Designing a nanobody against the copper chaperone PCu(A)C

The target is PCu(A)C, a copper chaperone from Alphaproteobacteria, and the sequence used may be just one domain of it. The binder is a 122-residue nanobody.

Target sequence: RPGAAYLTLKSDVDDRLVGVTTPVADEVTLHATETDTAGVSWMTRIEALDLLAEEAVTLTPGSMHLMLTGLSEKLAEGSTFPLTLRFETAGEIRIDVPVLGVAAIGPEGPAE

Starting nanobody: QVQLQESGGGLVQAGGSLRLSCAASGTTRRLSTSGWYRQAPGKEREFVATIILGRIEIYADSVKGRFTISRDNAKNTVYLQMNSLKPEDTAVYYCAVSDADDGGVVSPFKYWGQGTQVTVSS

A model of the two together, with the target as the first chain:
Amino acid sequence: RPGAAYLTLKSDVDDRLVGVTTPVADEVTLHATETDTAGVSWMTRIEALDLLAEEAVTLTPGSMHLMLTGLSEKLAEGSTFPLTLRFETAGEIRIDVPVLGVAAIGPEGPAE
Amino acid sequence: QVQLQESGGGLVQAGGSLRLSCAASGTTRRLSTSGWYRQAPGKEREFVATIILGRIEIYADSVKGRFTISRDNAKNTVYLQMNSLKPEDTAVYYCAVSDADDGGVVSPFKYWGQGTQVTVSS
Repeated sequence: RPGAAYLTLKSDVDDRLVGVTTPVADEVTLHATETDTAGVSWMTRIEALDLLAEEAVTLTPGSMHLMLTGLSEKLAEGSTFPLTLRFETAGEIRIDVPVLGVAAIGPEGPAE
Repeated sequence: QVQLQESGGGLVQAGGSLRLSCAASGTTRRLSTSGWYRQAPGKEREFVATIILGRIEIYADSVKGRFTISRDNAKNTVYLQMNSLKPEDTAVYYCAVSDADDGGVVSPFKYWGQGTQVTVSS
């Protein structure tokens, strides 16, 4: 089952998050939840995330998340896993994201 | 050889604020990427916030809206303003930096401080 990760990003100039990778998964993709005027929601894959100057972008449940597909192993609560974020202008950075609670990521992770 | 000195930790009541500082010395180059990590007893060190090129701020979900990372390039110092502190923020906080000449992949951070204790009482 895919895992999810959440972050908040802010840039003082326009930039774009153009890739996310991790050694613990085959693929990391960004998804947004969209809702029409009738209240129907769906998820849309985002190829790149625009960061407008001075505007924070928050990945939260129900709005946007990073989805990890093809996890190679179950990730235990209390451990961390690396994410590499690639920005069009700012370059790449690796961060170590904690595995949290029932949202733990693994090949047979929780439903939902 | 870059040397990092954290300061500003301490004991604070829940709901309070602290401002951590990390001064870098030992280089004439401007450091491109700075970050804060923390390690609580019995847990692995976890990401808190990163600032890239003084322009992009990245925050862990657990601290969003409460913590702010910033950098003073003239002083070669990075700050972490921590507001609305909770007991679960109790940890040793580490400053980490990388320089602009390490190429396109910034992983892991090249230089680390010795840490400063933050204790939030309930």

Residues are numbered sequentially along each chain, not by an antibody scheme. The site consists mainly of target strands, around Y6 to S11 and L85 to P98, with their adjoining loops. The nanobody meets it with its framework and its three binding loops, CDR1 to CDR3.

Every structure here is computed, and every change in binding is a model's estimate of the interface, not a measurement. Each design is built on and compared with the baseline, the best design so far.

1. What happens with T to E at position 33 and E to D at position 57? The binder's T33 rests on target I93, while its E57 lies against target K10 and shares a backbone hydrogen bond with it. Prediction: computed binding goes down sharply, and the baseline stays. No reliable pose emerges. A charge beside hydrophobic I93 may be costly, as may a shorter reach toward K10.

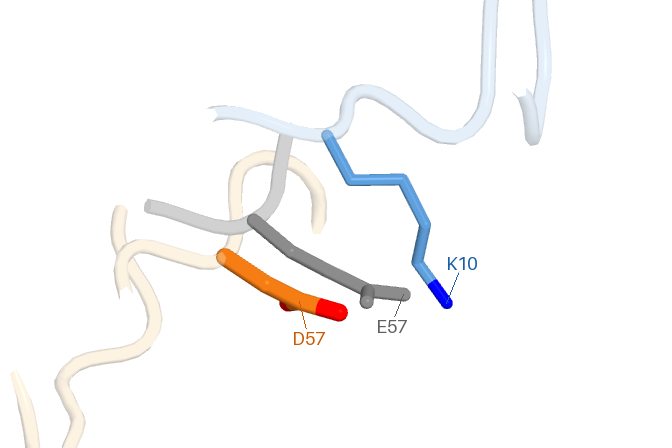
E to D at position 57 beside target K10, with the old side chain gray, the new one orange and target residues blue. Dashes in these pictures mark polar contacts in a single prediction; the description keeps to bonds found in a majority of the models.

2. How does the nanobody respond to L to I at position 53 and I to A at position 56? In CDR2, L53 touches target A90, and I56 nestles among target S11, D15, F87 and A90. Prediction: a large loss, with no dependable placement of the binder. Alanine probably leaves the space around position 56 underfilled, though either substitution could be responsible.

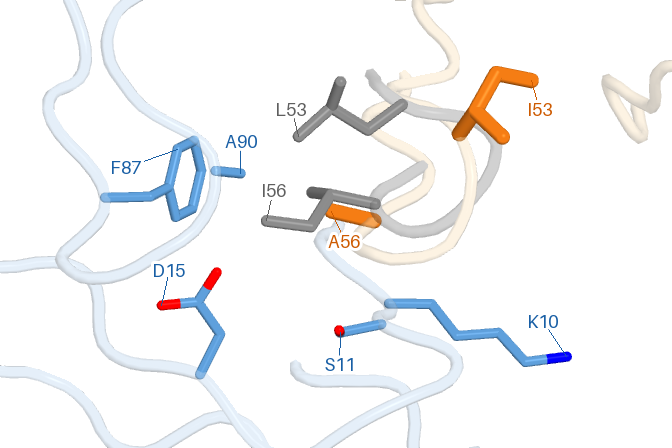
I to A at position 56 and L to I at position 53, overlaid on the earlier pose near target S11, D15, F87 and A90.

3. What follows from T to R at position 50 and I to E at position 56? The binder's T50 contacts target I93, and its I56 sits between target D15 and F87. Prediction: the modelled interface deteriorates severely, leaving the pose unresolved. Both substitutions put charge against hydrophobic surface, and the glutamate might also repel D15.

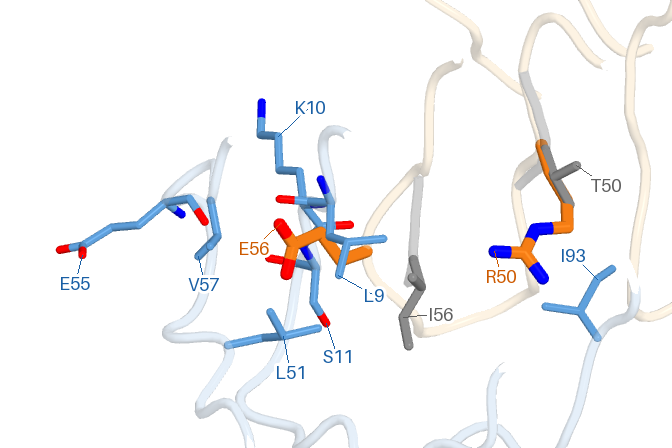
T to R at position 50 and I to E at position 56, overlaid on the earlier pose near target S11, L51 and I93.

4. What about I to Q at position 58 with S to R at position 107? The binder's I58 lies on target L7, L9, L85 and F87, while S107 in CDR3 has no regular partner. Prediction: the pair is expected to reduce affinity greatly. The model cannot settle on a complex. Burying a polar amide in that oily patch is a plausible cause, although the bulky arginine may contribute.

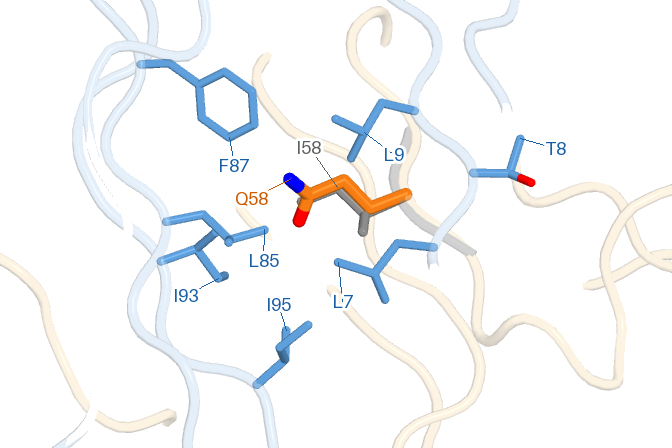
I to Q at position 58, overlaid on the earlier pose among target L7, L9, L85 and F87.

5. What comes of I to V at position 52 and I to T at position 56? The binder's I52 touches target F87 and I93, and its I56 also leans on F87. Prediction: computed binding falls steeply, and no trustworthy pose remains. Threonine keeps isoleucine's branching but is smaller and more polar, and trimming both residues may leave F87 poorly covered.

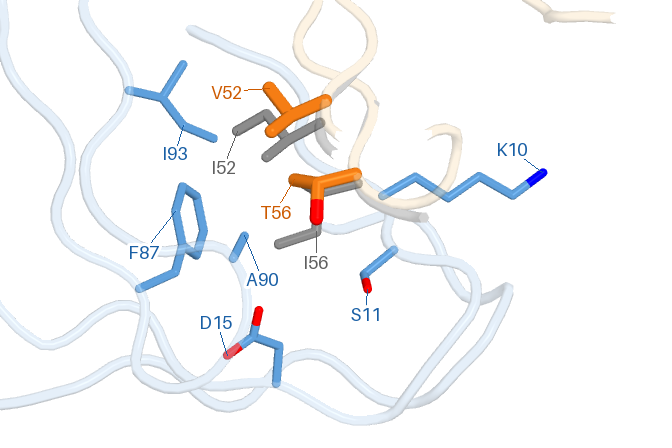
I to T at position 56 and I to V at position 52, near target S11, D15, F87, A90 and I93.

6. Suppose I to V at position 52 comes with K to E at position 110? The binder's I52 meets target F87 and I93, whereas K110 makes no lasting contact. Prediction: a gain, and this design becomes the baseline. V52 keeps I93 but leaves F87, and E110 stays off the target. Binder I58 now reaches I93, and binder R55 trades its packing against target D12 and V13 for a hydrogen bond to the backbone of S11. These shifts do not show which substitution helps. Valine is evidently tolerated, which points to threonine as the likelier problem in design 5.

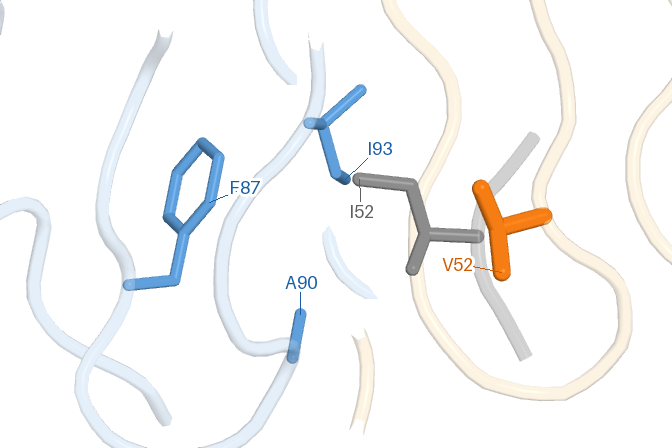
I to V at position 52, near target F87, A90 and I93.

7. How do G to Y at position 103 and V to L at position 106 fare? In CDR3, G103 grazes target G91, while V106 contacts target E92 and I93 and makes a backbone hydrogen bond with E92. Prediction: the modelled interface deteriorates, so neither is kept. Y103 settles against E92, but L106 loses its hold on the target. The larger residues may shift the loop, giving up more than the tyrosine adds.

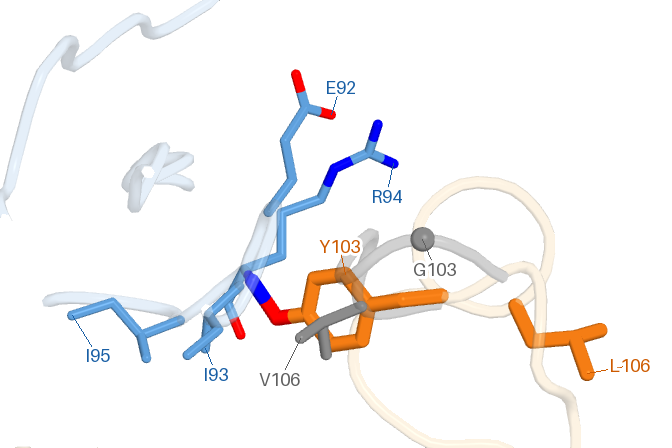
V to L at position 106 and G to Y at position 103 near target E92 to I95, with the old binder overlaid on the new pose.

8. What does L to N at position 53 do alone? In the current baseline, the binder's L53 has no persistent contact with the target. Prediction: computed binding goes up, and N53 is carried forward. It only brushes target A90, but binder Y37 gains a hydrogen bond to the backbone of target D96, and binder I56 regains target D15. The R55 bond to S11 disappears, as does a close approach between like charges, binder E57 and target D12. A small, neutral polar residue may suit this loop position and let its neighbors settle.

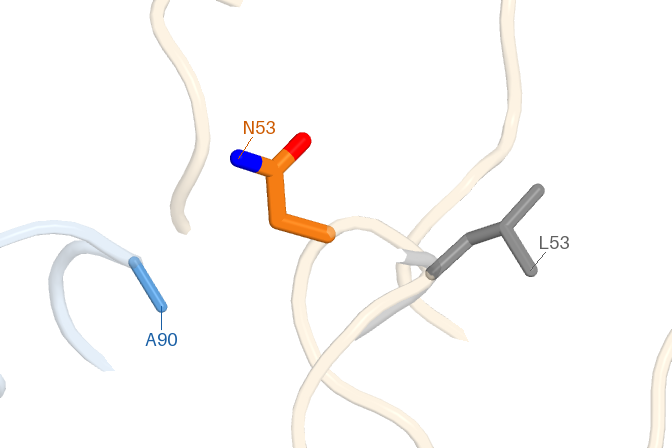
L to N at position 53 beside target A90, with the old binder overlaid on the new pose.

9. What is the effect of S to Q at position 98 and P to D at position 108? The binder's S98 has no consistent partner, and its P108 just skims target R94. Prediction: the pair is expected to enhance affinity, and both join the baseline. D108 forms a salt bridge with R94, while Q98 lightly touches target E92 and I93. Binder S107 now contacts E92, I56 reaches target L51, and N53 rests on A90. The charge pairing is an attractive explanation, but neither substitution is tested alone.

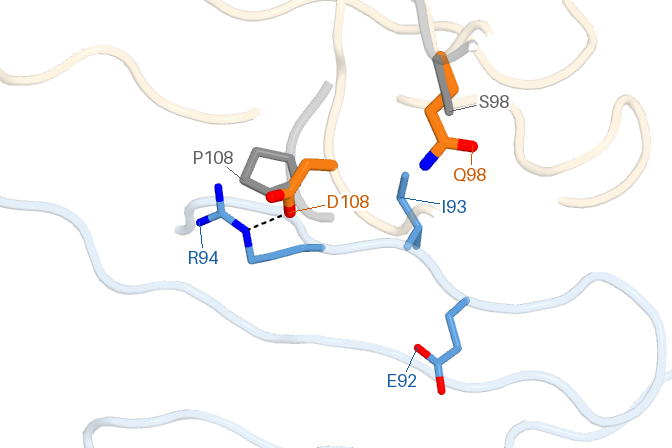
P to D at position 108 and S to Q at position 98, near target E92, I93 and R94.

10. Where do V to A at position 52 and N to D at position 53 lead? The binder's V52 now touches target A90 and I93, and its N53 touches A90. Prediction: a large loss. A52 retains only I93, D53 drifts off the target, and binder I56 gives up D15 and L51 while gaining I93. Alanine may be too small to support the loop, and aspartate may be unwelcome near the acidic target E92.

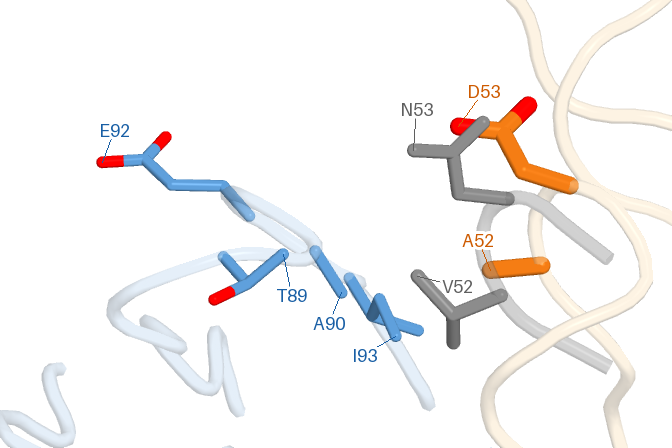
V to A at position 52 and N to D at position 53, near target T89, A90, E92 and I93.

11. What if the substitutions are N to Y at position 53 and I to Y at position 56? The binder's N53 lies beside target A90, and its I56 is surrounded by target S11, D15, L51, F87 and A90. Prediction: this design is predicted to diminish binding drastically, and it yields no credible pose. A tyrosine ring is probably too large for the space at position 56, though Y53 may also interfere.

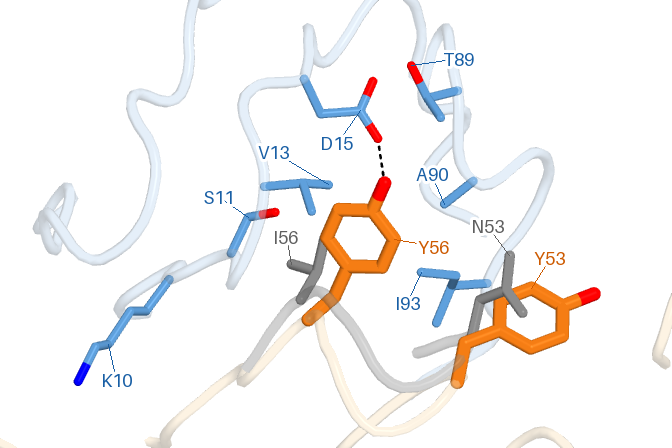
I to Y at position 56 and N to Y at position 53, near target S11, V13, D15 and A90.

12. How does the interface take I to L at position 58 and Y to L at position 59? The binder's I58 covers target L7, L9, L85 and F87. Its Y59 lies against target T8, and their backbones are hydrogen bonded. Prediction: computed binding drops a long way. L58 misses F87, and L59 keeps the backbone bond but not the side-chain contact. Binder Y37 also loses a hydrogen bond to target D96. Both replacements are hydrophobic, so shape seems to matter here.

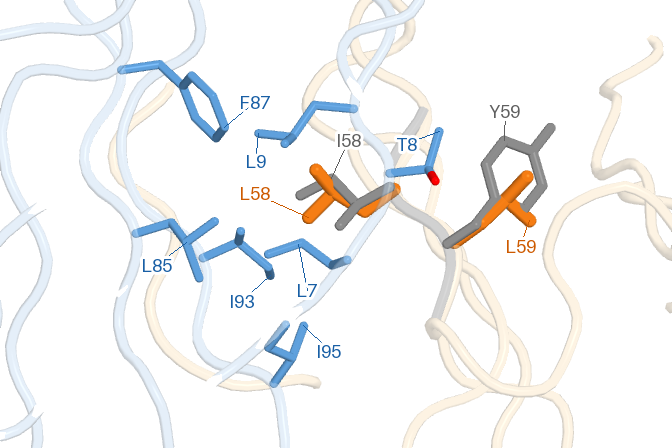
I to L at position 58 and Y to L at position 59, near target L7, T8, L9, L85 and F87.

13. And I to V at position 58 by itself? The binder's I58 spans the patch of target L7, L9, L85 and F87. Prediction: the modelled interface deteriorates, and isoleucine stays. V58 holds the other residues but loses F87, and binder S107 no longer packs against target E92 and I93. Since leucine also misses F87, reaching it appears to need both the length and the branching of isoleucine.

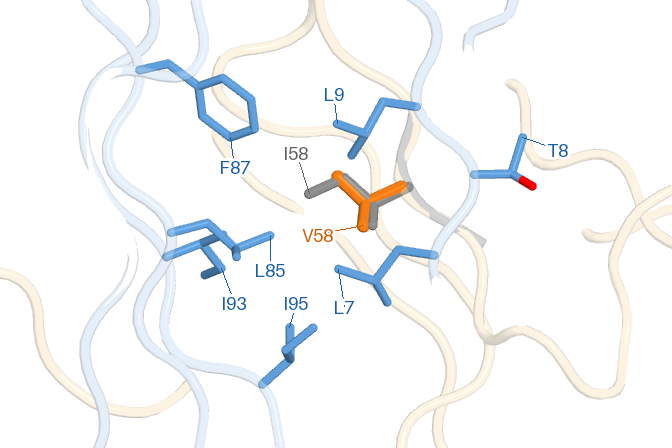
I to V at position 58, among target L7, L9, L85 and F87.

14. What does Y to N at position 59 bring? The binder's Y59 meets target T8 through both side chain and backbone. Prediction: the substitution is expected to reduce affinity. N59 preserves the backbone hydrogen bond but loses the packing, and binder K64 parts from target T58. The aromatic ring probably supplies a surface that asparagine cannot.

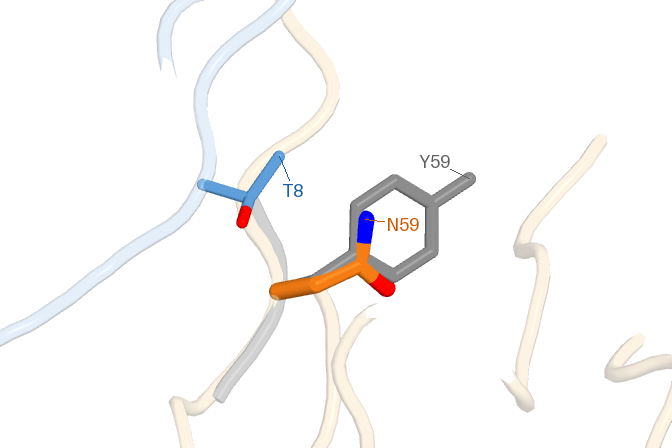
Y to N at position 59, beside target T8.

15. What results from Y to T at position 59 with D to N at position 108? The binder's Y59 lies along target T8, and its D108 forms the salt bridge with target R94. Prediction: computed binding goes down. T59 keeps only the backbone bond, and N108 offers R94 a hydrogen bond in place of the salt bridge. Binder I56 and I58 lose target L51 and L85, respectively. Losing the ring, the charge or both could account for the decline.

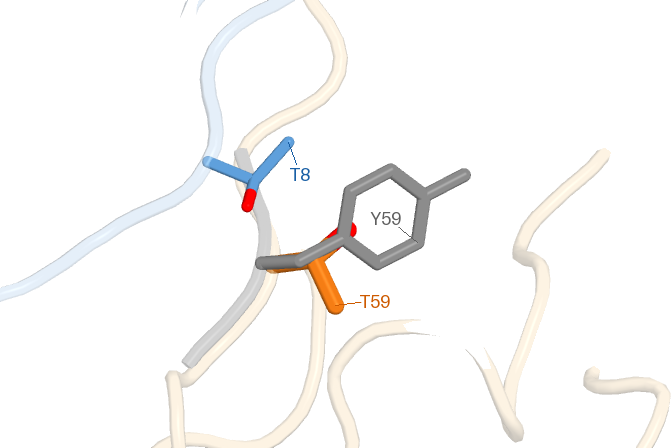
Y to T at position 59, beside target T8.

16. What about Y to P at position 59 and S to I at position 107? The binder's Y59 pairs with the backbone of target T8. Its S107 now pairs with the backbone of target R94 and touches E92 and I93. Prediction: a heavy loss, with no convincing pose. Proline lacks a backbone NH and tends to break strand pairing, while isoleucine may crowd a spot where serine fits.

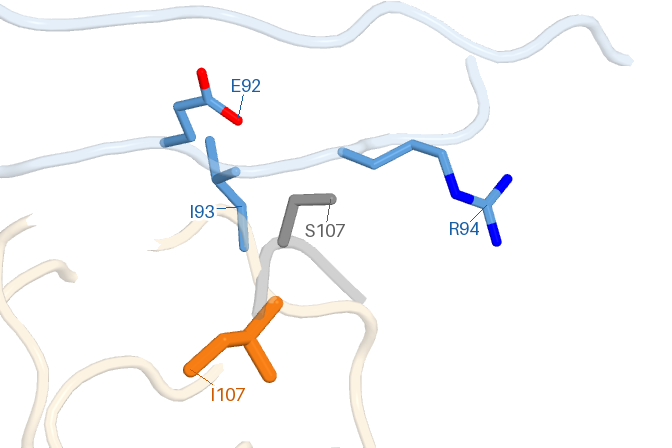
S to I at position 107, overlaid on the earlier pose near target E92, I93 and R94.

The best overall is design 9, whose modelled interface is confident and whose predicted binding is far above that of the start. It carries I to V at position 52, L to N at position 53, S to Q at position 98, P to D at position 108 and K to E at position 110.

Final nanobody: QVQLQESGGGLVQAGGSLRLSCAASGTTRRLSTSGWYRQAPGKEREFVATIVNGRIEIYADSVKGRFTISRDNAKNTVYLQMNSLKPEDTAVYYCAVQDADDGGVVSDFEYWGQGTQVTVSS

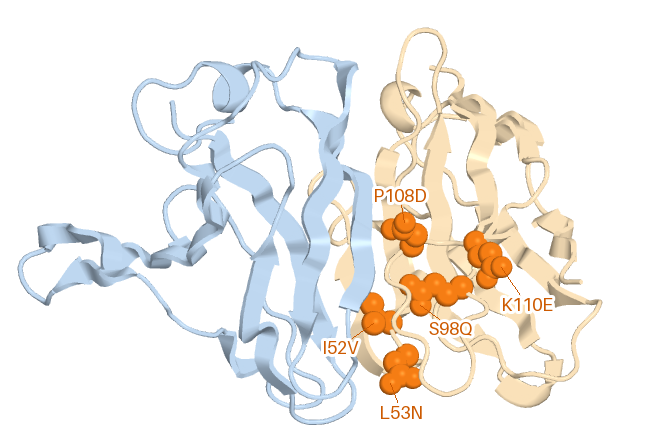
The whole final complex, with the target pale blue, the binder pale orange and the side chains that differ from the start as orange spheres.

For this target, the predictions favor a CDR2 that runs alongside the target's strand and loop, with binder R55, E57 and Y59 bonding to the backbones of D12, K10 and T8. Between them, isoleucines at positions 56 and 58 fit against the hydrophobic surface around target F87. Tyrosine is preferred at position 59, and a small, neutral asparagine at position 53. Valine at position 52 and serine at position 107 fit beside target I93, and an acidic residue at position 108 complements target R94. Framework residues Y37, E44 and F47, never varied here, hold target D96, T80 and I95.

The predictions argue against polar, shorter or reshaped side chains at position 58, and against giving up the ring at position 59. Every design that replaces I56, or puts a large residue at position 107, has a large predicted loss, although each of them also carries a second substitution.